# Reshaping a minibinder for a DUF3013 protein

Our target was a DUF3013 domain-containing protein.

Target sequence: MATYGFLDILEEELDKNFPFDFEISWDKRNHAVEVSFLLEAQNAAGVEMVDEDGEVSSDDILFEEAVLFYNPAKSTVNEEDYLTVIPYLPKKGFSREFLAYFALFLKDTAEVGLDVLMDFLEDPEAEEFVMEWNQEVFEEGKIGLEKGEFYPYPRY

Starting binder: VLSEAERAAAKAALIEQAQERRQERESQRDRFRARLENEAELDEFQRRQREKNRDRWERRLAFRRRGRFTLITEKTLRRAARELREEERRRQ

Predicted complex (target, then binder):
């Protein structure tokens, strides 16, 4: 039984299918659920860079990205804070099949992103890196996954 | 070729641009993430996440880079220096 609704299923599917370190954070006050993950990239050449906080470093990179599940009727969302944002309907929630697909899509996104970051660090013409989410491909892969049992947003 | 003074100014401009982007995004998310640092106020679900990730969480608190970066190279310094010269010209 999923005590925390779709949050429990999301955790299970990420545990199964997502190989990078992640944390699920529940913002009850904003009716939102954040999935954050960490990637590591070696900076063997020691290229200086500046991050979003204005900190300068030439060390290996430990960077974080996040996805937000939000309630369109209640949540306050600044989309620029996130790799992507995904709306939920509180009573319906999500199927396990959708959450498994999400976990696999996030895995592919992170793997591609890490490869691009490694290339970026070695490219003399590069200036800026940001991880990309391909919304069109994500939407296409969702088709047909709204079958079976759904897990609602948890009550609290 | 940029002088040392021009390089320093260009580097400062790159840092300022990153900080301005961060400041524009100061938001509900920052307040939420700050609440997660107070372990006494975590609910059962969040404590489970934290215990599962204790070592990672401690490393994350000590060191973090966001997912957007700008390289500090001859190319980006020259671009920033050019932008500063254009700004100075407009003021005159």
């Amino acid at each position: 039984m999923a005590t925390y609704g779709f949050l429990d299923i999301l955790e299970e599917e990420l545990d199964k299918n997502f190989p990078f370190d992640f944390e699920i954070s529940w913002d009850k006050r904003n009716h939102a659920v954040e999935v954050s993950f960490l990637l590591e990239a070696q900076n063997a050449a020691g290229v200086e860079m500046v991050d979003e906080d204005g900190e300068v470093s030439s060390d290996d990179i430990l960077f974080e990205e996040a996805v937000l599940f939000y309630n369109p009727a209640k949540s306050t969302v600044n989309e620029e804070d996130y790799l992507t944002v995904i709306p939920y309907l509180p009573k319906k929630g999500f199927s396990r099949e959708f959450l498994a697909y999400f976990a696999l899509f996030l895995k592919d996104t992170a793997e591609v992103g890490l490869d691009v970051l490694m290339d970026f660090l070695e490219d003399p013409e590069a200036e800026e890196f940001v991880m990309e989410w391909n919304q069109e491909v994500f939407e296409e892969g969702k088709i047909g996954l709204e079958k079976g049992e759904f897990y609602p947003y948890p009550r609290y | 070729v940029l002088s040392e003074a021009e390089r320093a100014a260009a580097k400062a401009a790159l840092i300022e641009q990153a900080q301005e982007r961060r400041q524009e995004r100061e938001s509900q998310r920052d307040r939420f993430r700050a609440r997660l640092e107070n372990e006494a106020e975590l609910d059962e679900f969040q404590r489970r996440q934290r215990e599962k990730n204790r070592d990672r969480w401690e490393r994350r608190l000590a060191f973090r880079r966001r997912g957007r970066f700008t390289l500090i190279t001859e190319k980006t310094l020259r671009r920033a220096a050019r932008e500063l010269r254009e700004e100075e010209r407009r003021r005159q």

Every structure here, and every verdict on binding, was computed rather than measured.

## Round 1

We began with leucine in place of the binder's Arg25, alanine in place of Phe45 and tyrosine in place of Ile72. On the target, Arg25 had paired with Glu52 and Asp81, Phe45 had nestled against Tyr4, Leu7, Ile24 and Trp26, and Ile72 had touched Glu48, Met49 and Val56.

With these replacements, the binder was predicted to hold the target far less firmly, so the starting design remained the parent sequence. No reliable pose emerged. Lost charge pairing, lost hydrophobic contact or crowding could each have contributed.

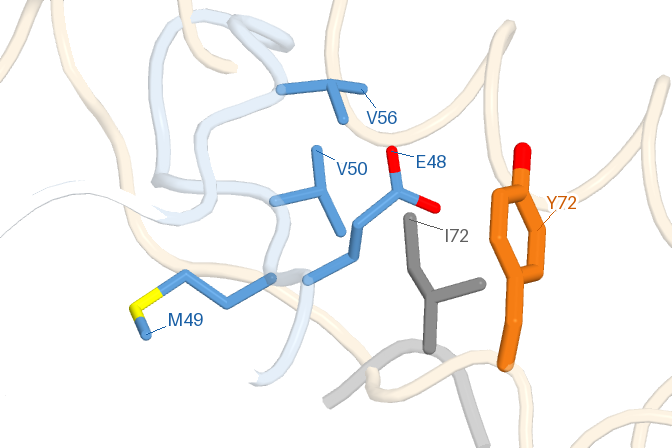
Tyrosine (orange) in place of Ile72 (gray), overlaid on the earlier pose beside target Glu48, Met49 and Val56 (blue). These views use one predicted model apiece and draw its polar contacts as dashes; some don't hold up in repeat predictions, and the text doesn't count them.

## Round 2

Next came histidine in place of Arg59, which had formed salt bridges with target Asp21 and Glu40. The variant's predicted affinity was maintained, and the parent sequence stayed. Histidine found no lasting partner, suggesting those bridges were dispensable.

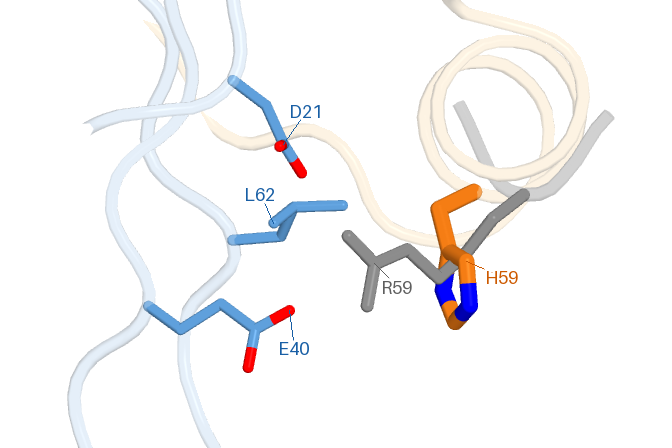
Histidine in place of Arg59, near target Asp21, Glu40 and Leu62.

## Round 3

Lysine went in place of Gln46, which had hydrogen-bonded to target Glu23 and the backbone of Ile24 and Trp26. This was worth a look because it didn't move predicted binding, though it wasn't kept. Lysine preserved the Trp26 bond and leaned on target Lys28, perhaps an even trade.

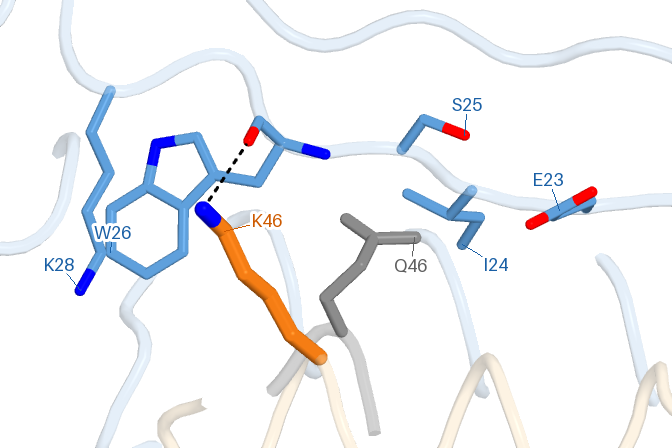
Lysine in place of Gln46, near target Glu23, Trp26 and Lys28.

## Round 4

Here we had glycine in place of Gln28, asparagine in place of Lys52 and leucine in place of Arg56. Their respective target partners had been Asp27 and Asn30; Glu11 and Asp15; and Asp21.

Following these replacements, modelled binding was essentially unaltered, and none was retained. Glycine lost touch, asparagine hydrogen-bonded to target Glu11, and leucine added packing on target Phe22 and Leu38, possibly offsetting the polar losses.

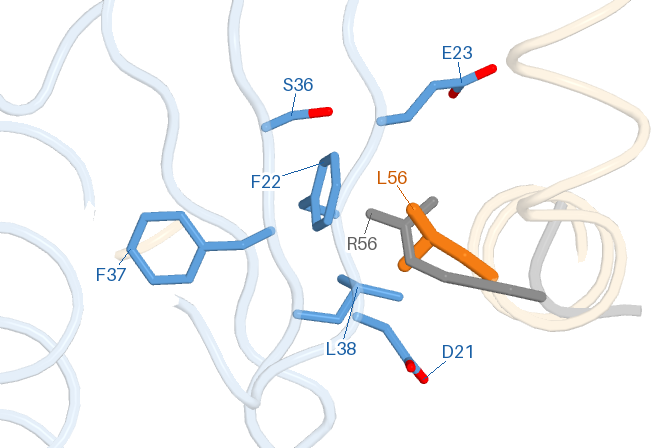
Leucine in place of Arg56, near target Asp21, Phe22 and Leu38.

## Round 5

Now came valine in place of Ile72, which had rested against target Glu48, Met49 and Val56. With valine, the binder was expected to hold on about as firmly, and the parent sequence stood. The shorter residue lost Val56 but kept its backbone bond to Glu48, so the extra reach seemed unnecessary.

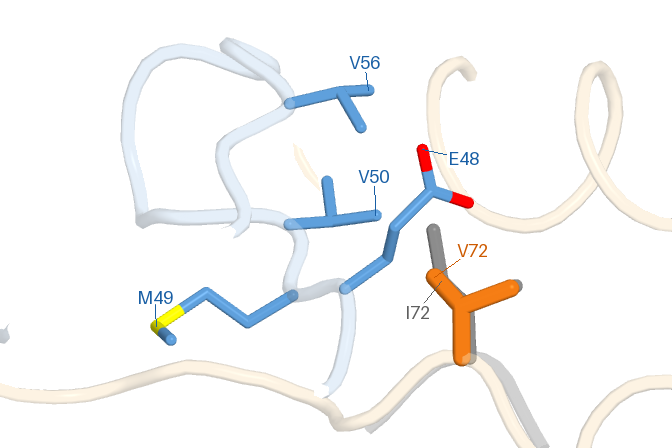
Valine in place of Ile72, near target Glu48, Met49 and Val56.

## Round 6

This round put aspartate in place of Phe63, methionine in place of Arg65 and asparagine in place of Gly67. The phenylalanine had touched target Leu62, the arginine had paired with target Asp51, and the glycine had only grazed the surface.

The variant's computed affinity was maintained, and it was set aside. Methionine packed against target Leu38, Leu62 and Glu64, and asparagine against target Phe63 and Glu65, perhaps compensating for the lost salt bridge and backbone bonds at binder position 65.

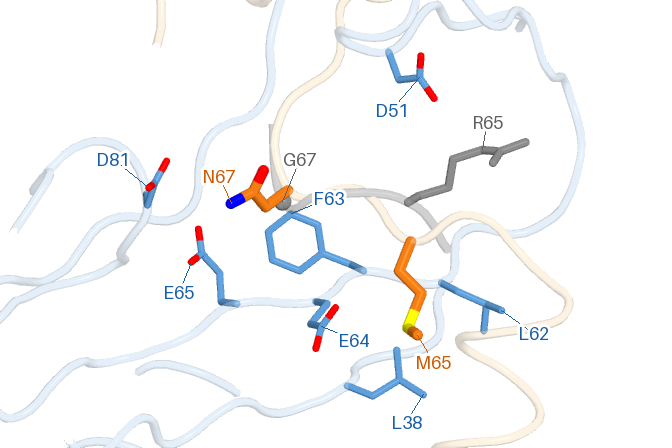
Methionine in place of Arg65 and asparagine in place of Gly67, near target Leu62, Phe63 and Glu65.

## Round 7

Then came leucine in place of Phe32, valine in place of Arg65 and phenylalanine in place of Gly67. Phe32 had covered target Ser25, Trp26 and Asp27, while the other two sat by target Phe63.

The combination hardly moved predicted binding and wasn't adopted. Leucine still reached target Ser25 and Asp27, valine touched target Leu62, and the new phenylalanine made no stable contact. Apparently these sites tolerated quite different side chains.

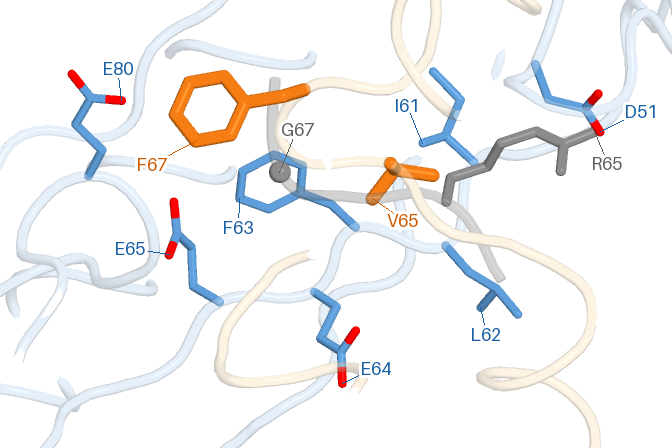
Valine in place of Arg65 and phenylalanine in place of Gly67, near target Asp51, Leu62 and Phe63.

## Round 8

In the binder's third helix, arginine went in place of Gln49, which had hydrogen-bonded to target Glu11 and touched Ile24. Following this replacement, predicted binding was enhanced, and the variant became the parent sequence. Arginine formed salt bridges with target Glu11 and Glu23; its length and positive charge probably suited the gap between those acids.

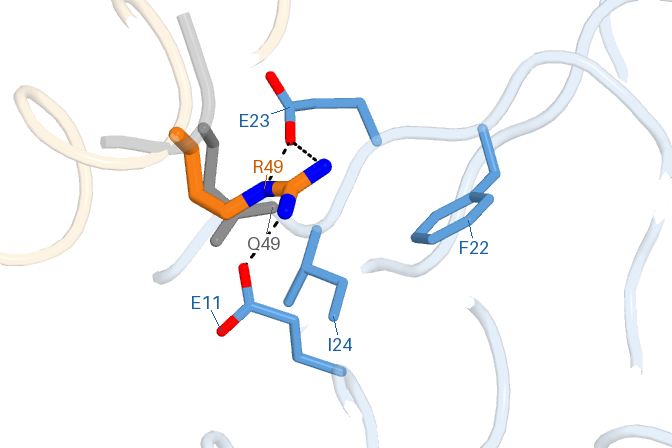
Arginine in place of Gln49, near target Glu11 and Glu23.

## Round 9

Next were tyrosine in place of Phe45, leucine in place of Phe69 and valine in place of Ile72. Phe45 had occupied the target's Trp26 patch, Phe69 had contacted target Met49, Ile61, Phe63 and Phe129, and Ile72 had reached target Val56.

With these replacements, the binder was predicted to hold the target more firmly, and all were carried forward. Tyrosine kept the same neighbours, leucine exchanged target Met49 and Ile61 for Phe120, and valine released Val56. Since valine alone had been neutral, the gain probably involved the other replacements.

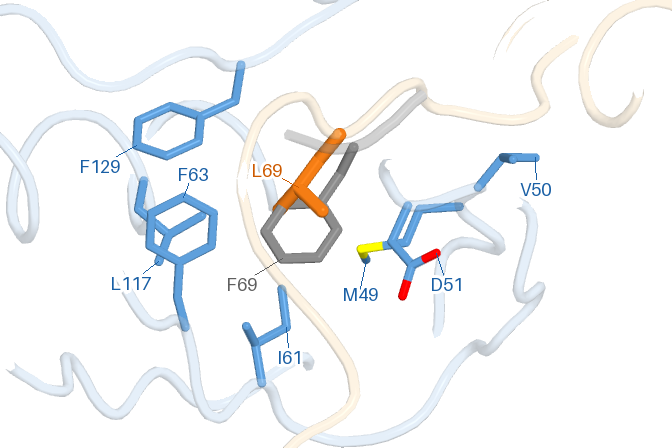
Leucine in place of Phe69, near target Met49, Phe63 and Phe129.

## Round 10

We then saw valine in place of Ile15, phenylalanine in place of Arg56 and methionine in place of Leu71. On the target, Ile15 had touched Val50, Gly54 and Val56; Arg56 had paired with Asp21; and Leu71 had met Val47, Met49 and Phe120.

The variant's predicted affinity was maintained, leaving the parent sequence unchanged. Valine lost target Val56, phenylalanine spread onto target Phe22 and Leu38, and methionine traded target Met49 for Leu121. Gains and losses may have balanced.

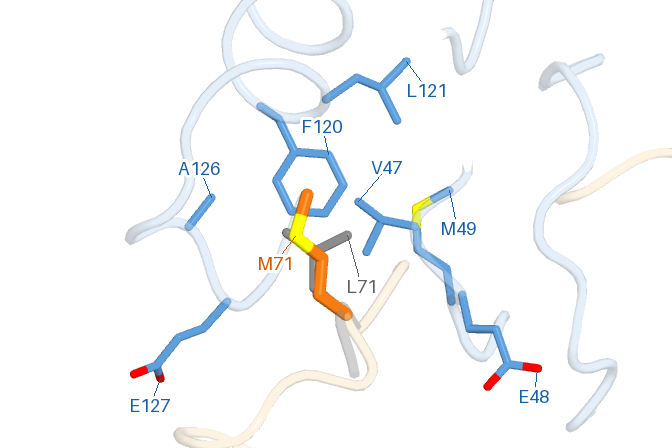
Methionine in place of Leu71, near target Val47, Phe120 and Leu121.

## Round 11

This time we had isoleucine in place of Leu14, alanine in place of Arg29 and serine in place of Arg33. Leu14 had brushed target Val50, and both arginines had paired with target Glu34.

These replacements merited a look because computed binding scarcely moved, though none was kept. Isoleucine settled against Val50, alanine still touched target Asp81 and Tyr82, and serine lost contact. The vanished bridges may have been worth little, or were compensated elsewhere.

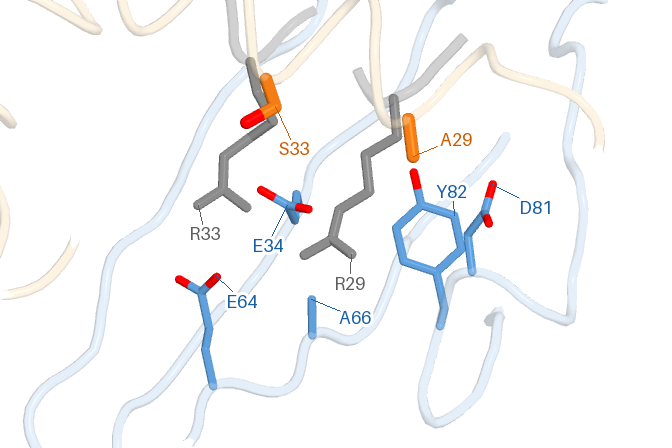
Alanine in place of Arg29 and serine in place of Arg33, near target Glu34, Glu64 and Asp81.

## Round 12

Methionine went in place of Arg25, leucine in place of Glu26 and lysine in place of Arg60. Arg25 had bridged to target Glu52, Glu80 and Asp81, Glu26 had skimmed target Asn78, and Arg60 had bonded to target Ser36 and Glu64.

Following these replacements, predicted binding was reduced, and the variant was dropped. Lysine retained those partners, but neither methionine nor leucine engaged the target. Removing a positive charge from the acidic cluster seemed the likeliest cause, although it wasn't tested alone.

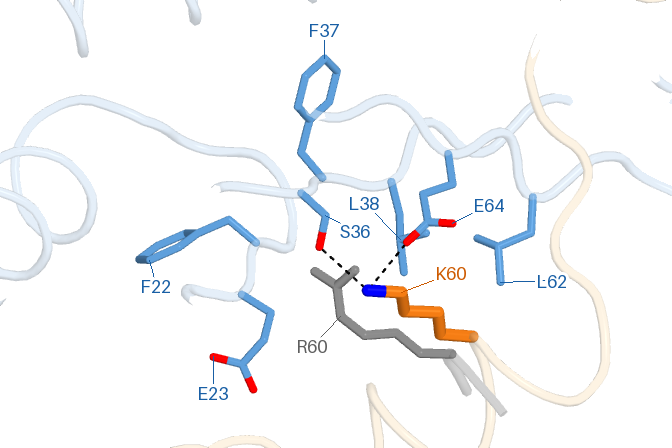
Lysine in place of Arg60, near target Ser36, Leu38 and Glu64.

## Round 13

Next came glutamine in place of Arg49, phenylalanine in place of Leu69 and isoleucine in place of Val72. Arg49 had bridged target Glu11 and Glu23, Leu69 had reached target Phe120, and Val72 had touched target Glu48 and Met49.

With these starting residues restored, the binder was expected to hold the target less firmly, so the parent sequence stayed. Glutamine offered only a hydrogen bond to Glu11, phenylalanine lost Phe120 despite broader packing, and isoleucine regained target Val56. The missing salt bridges probably mattered, consistent with round 8.

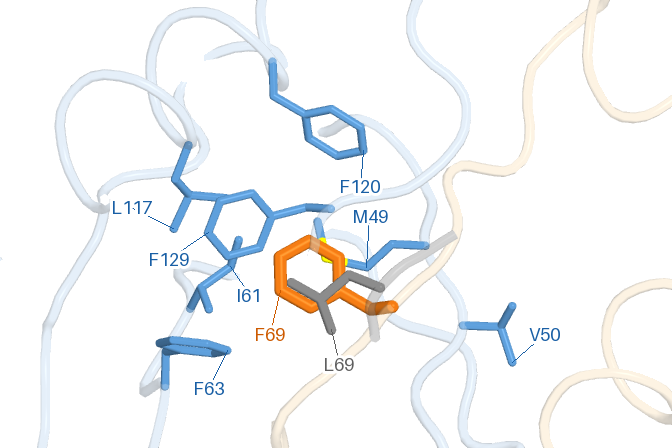
Phenylalanine in place of Leu69, near target Ile61, Phe120 and Phe129.

## Round 14

Phenylalanine in place of Arg56, the partner of target Asp21, now appeared alone. The variant's modelled affinity was maintained, and it wasn't carried forward. The ring added contact with target Phe22, Glu23 and Leu38, but the salt bridge disappeared and binder Arg60 lost its packing there, suggesting no net gain.

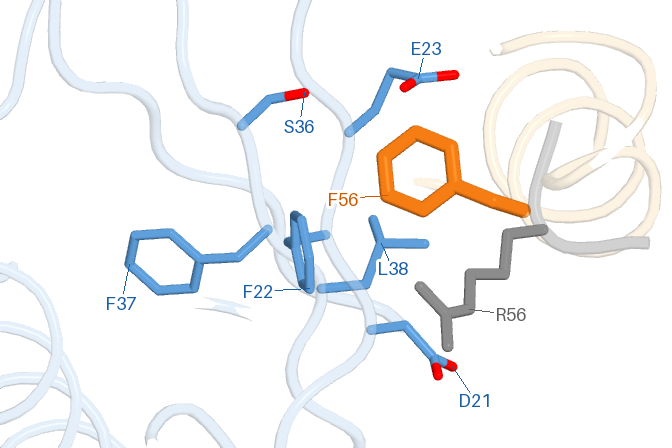
Phenylalanine in place of Arg56, near target Asp21, Phe22 and Leu38.

## Round 15

In the binder's long loop came proline in place of Arg64, valine in place of Thr70 and methionine in place of Leu71. Arg64 had only grazed target Asp51 and Asp53, while Thr70 and Leu71 had made backbone bonds to target Val50 and Glu127, respectively.

This set was worth a look because it improved predicted binding, and it became the parent sequence. Proline lay against target Leu38, Leu62 and Glu64, valine preserved threonine's contacts, and methionine reached target Leu121. Proline may have added packing and stiffened the loop, but no replacement was isolated.

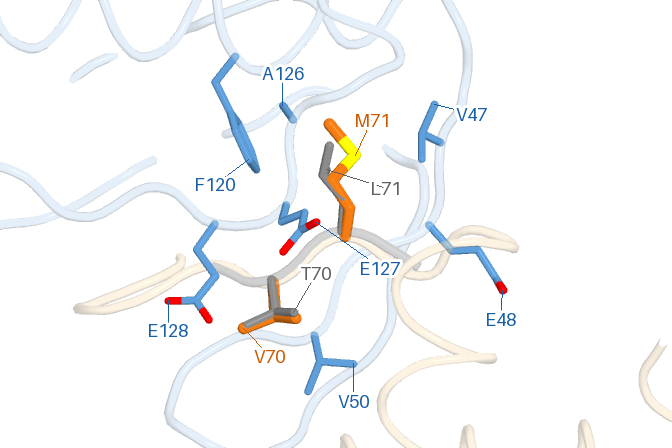
Methionine in place of Leu71 and valine in place of Thr70, near target Val50, Phe120 and Glu127.

## What this target wanted

The best design came from round 15 and was predicted to bind far better than the start. It carried Tyr45, Arg49, Pro64, Leu69, Val70, Met71 and Val72.

Final sequence: VLSEAERAAAKAALIEQAQERRQERESQRDRFRARLENEAELDEYQRRRREKNRDRWERRLAFPRRGRLVMVTEKTLRRAARELREEERRRQ

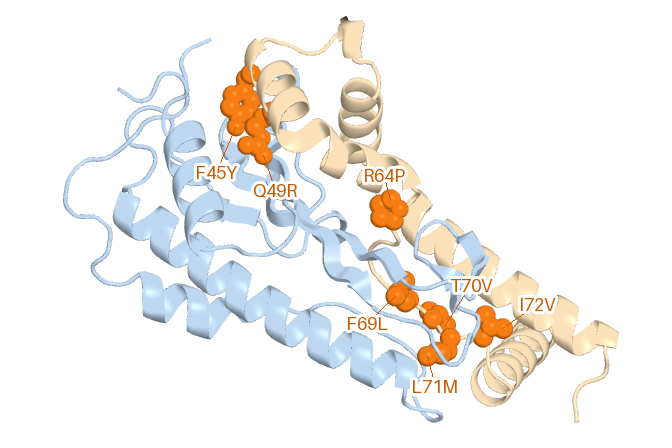
The final complex, with the target pale blue, the binder pale orange and the changed side chains as orange spheres.

So what did the predictions favor? First, well-placed positive charge: arginine at binder position 49, between target Glu11 and Glu23, and probably at position 25, beside target Glu52 and Asp81. Other salt bridges, such as those of binder Arg59, appeared expendable.

Second, they favored designs with an aromatic ring at binder position 45, against the target's Trp26 patch, and proline at 64. Nonaromatic, hydrophobic residues at 69 to 72 accompanied backbone pairing with the target, with Leu69 and Met71 reaching target Phe120. These preferences rested on grouped replacements.

Finally, the predictions argued against combinations that removed the charge at binder position 25 or 49, and less certainly against a tiny residue at 45 or a bulky ring at 72.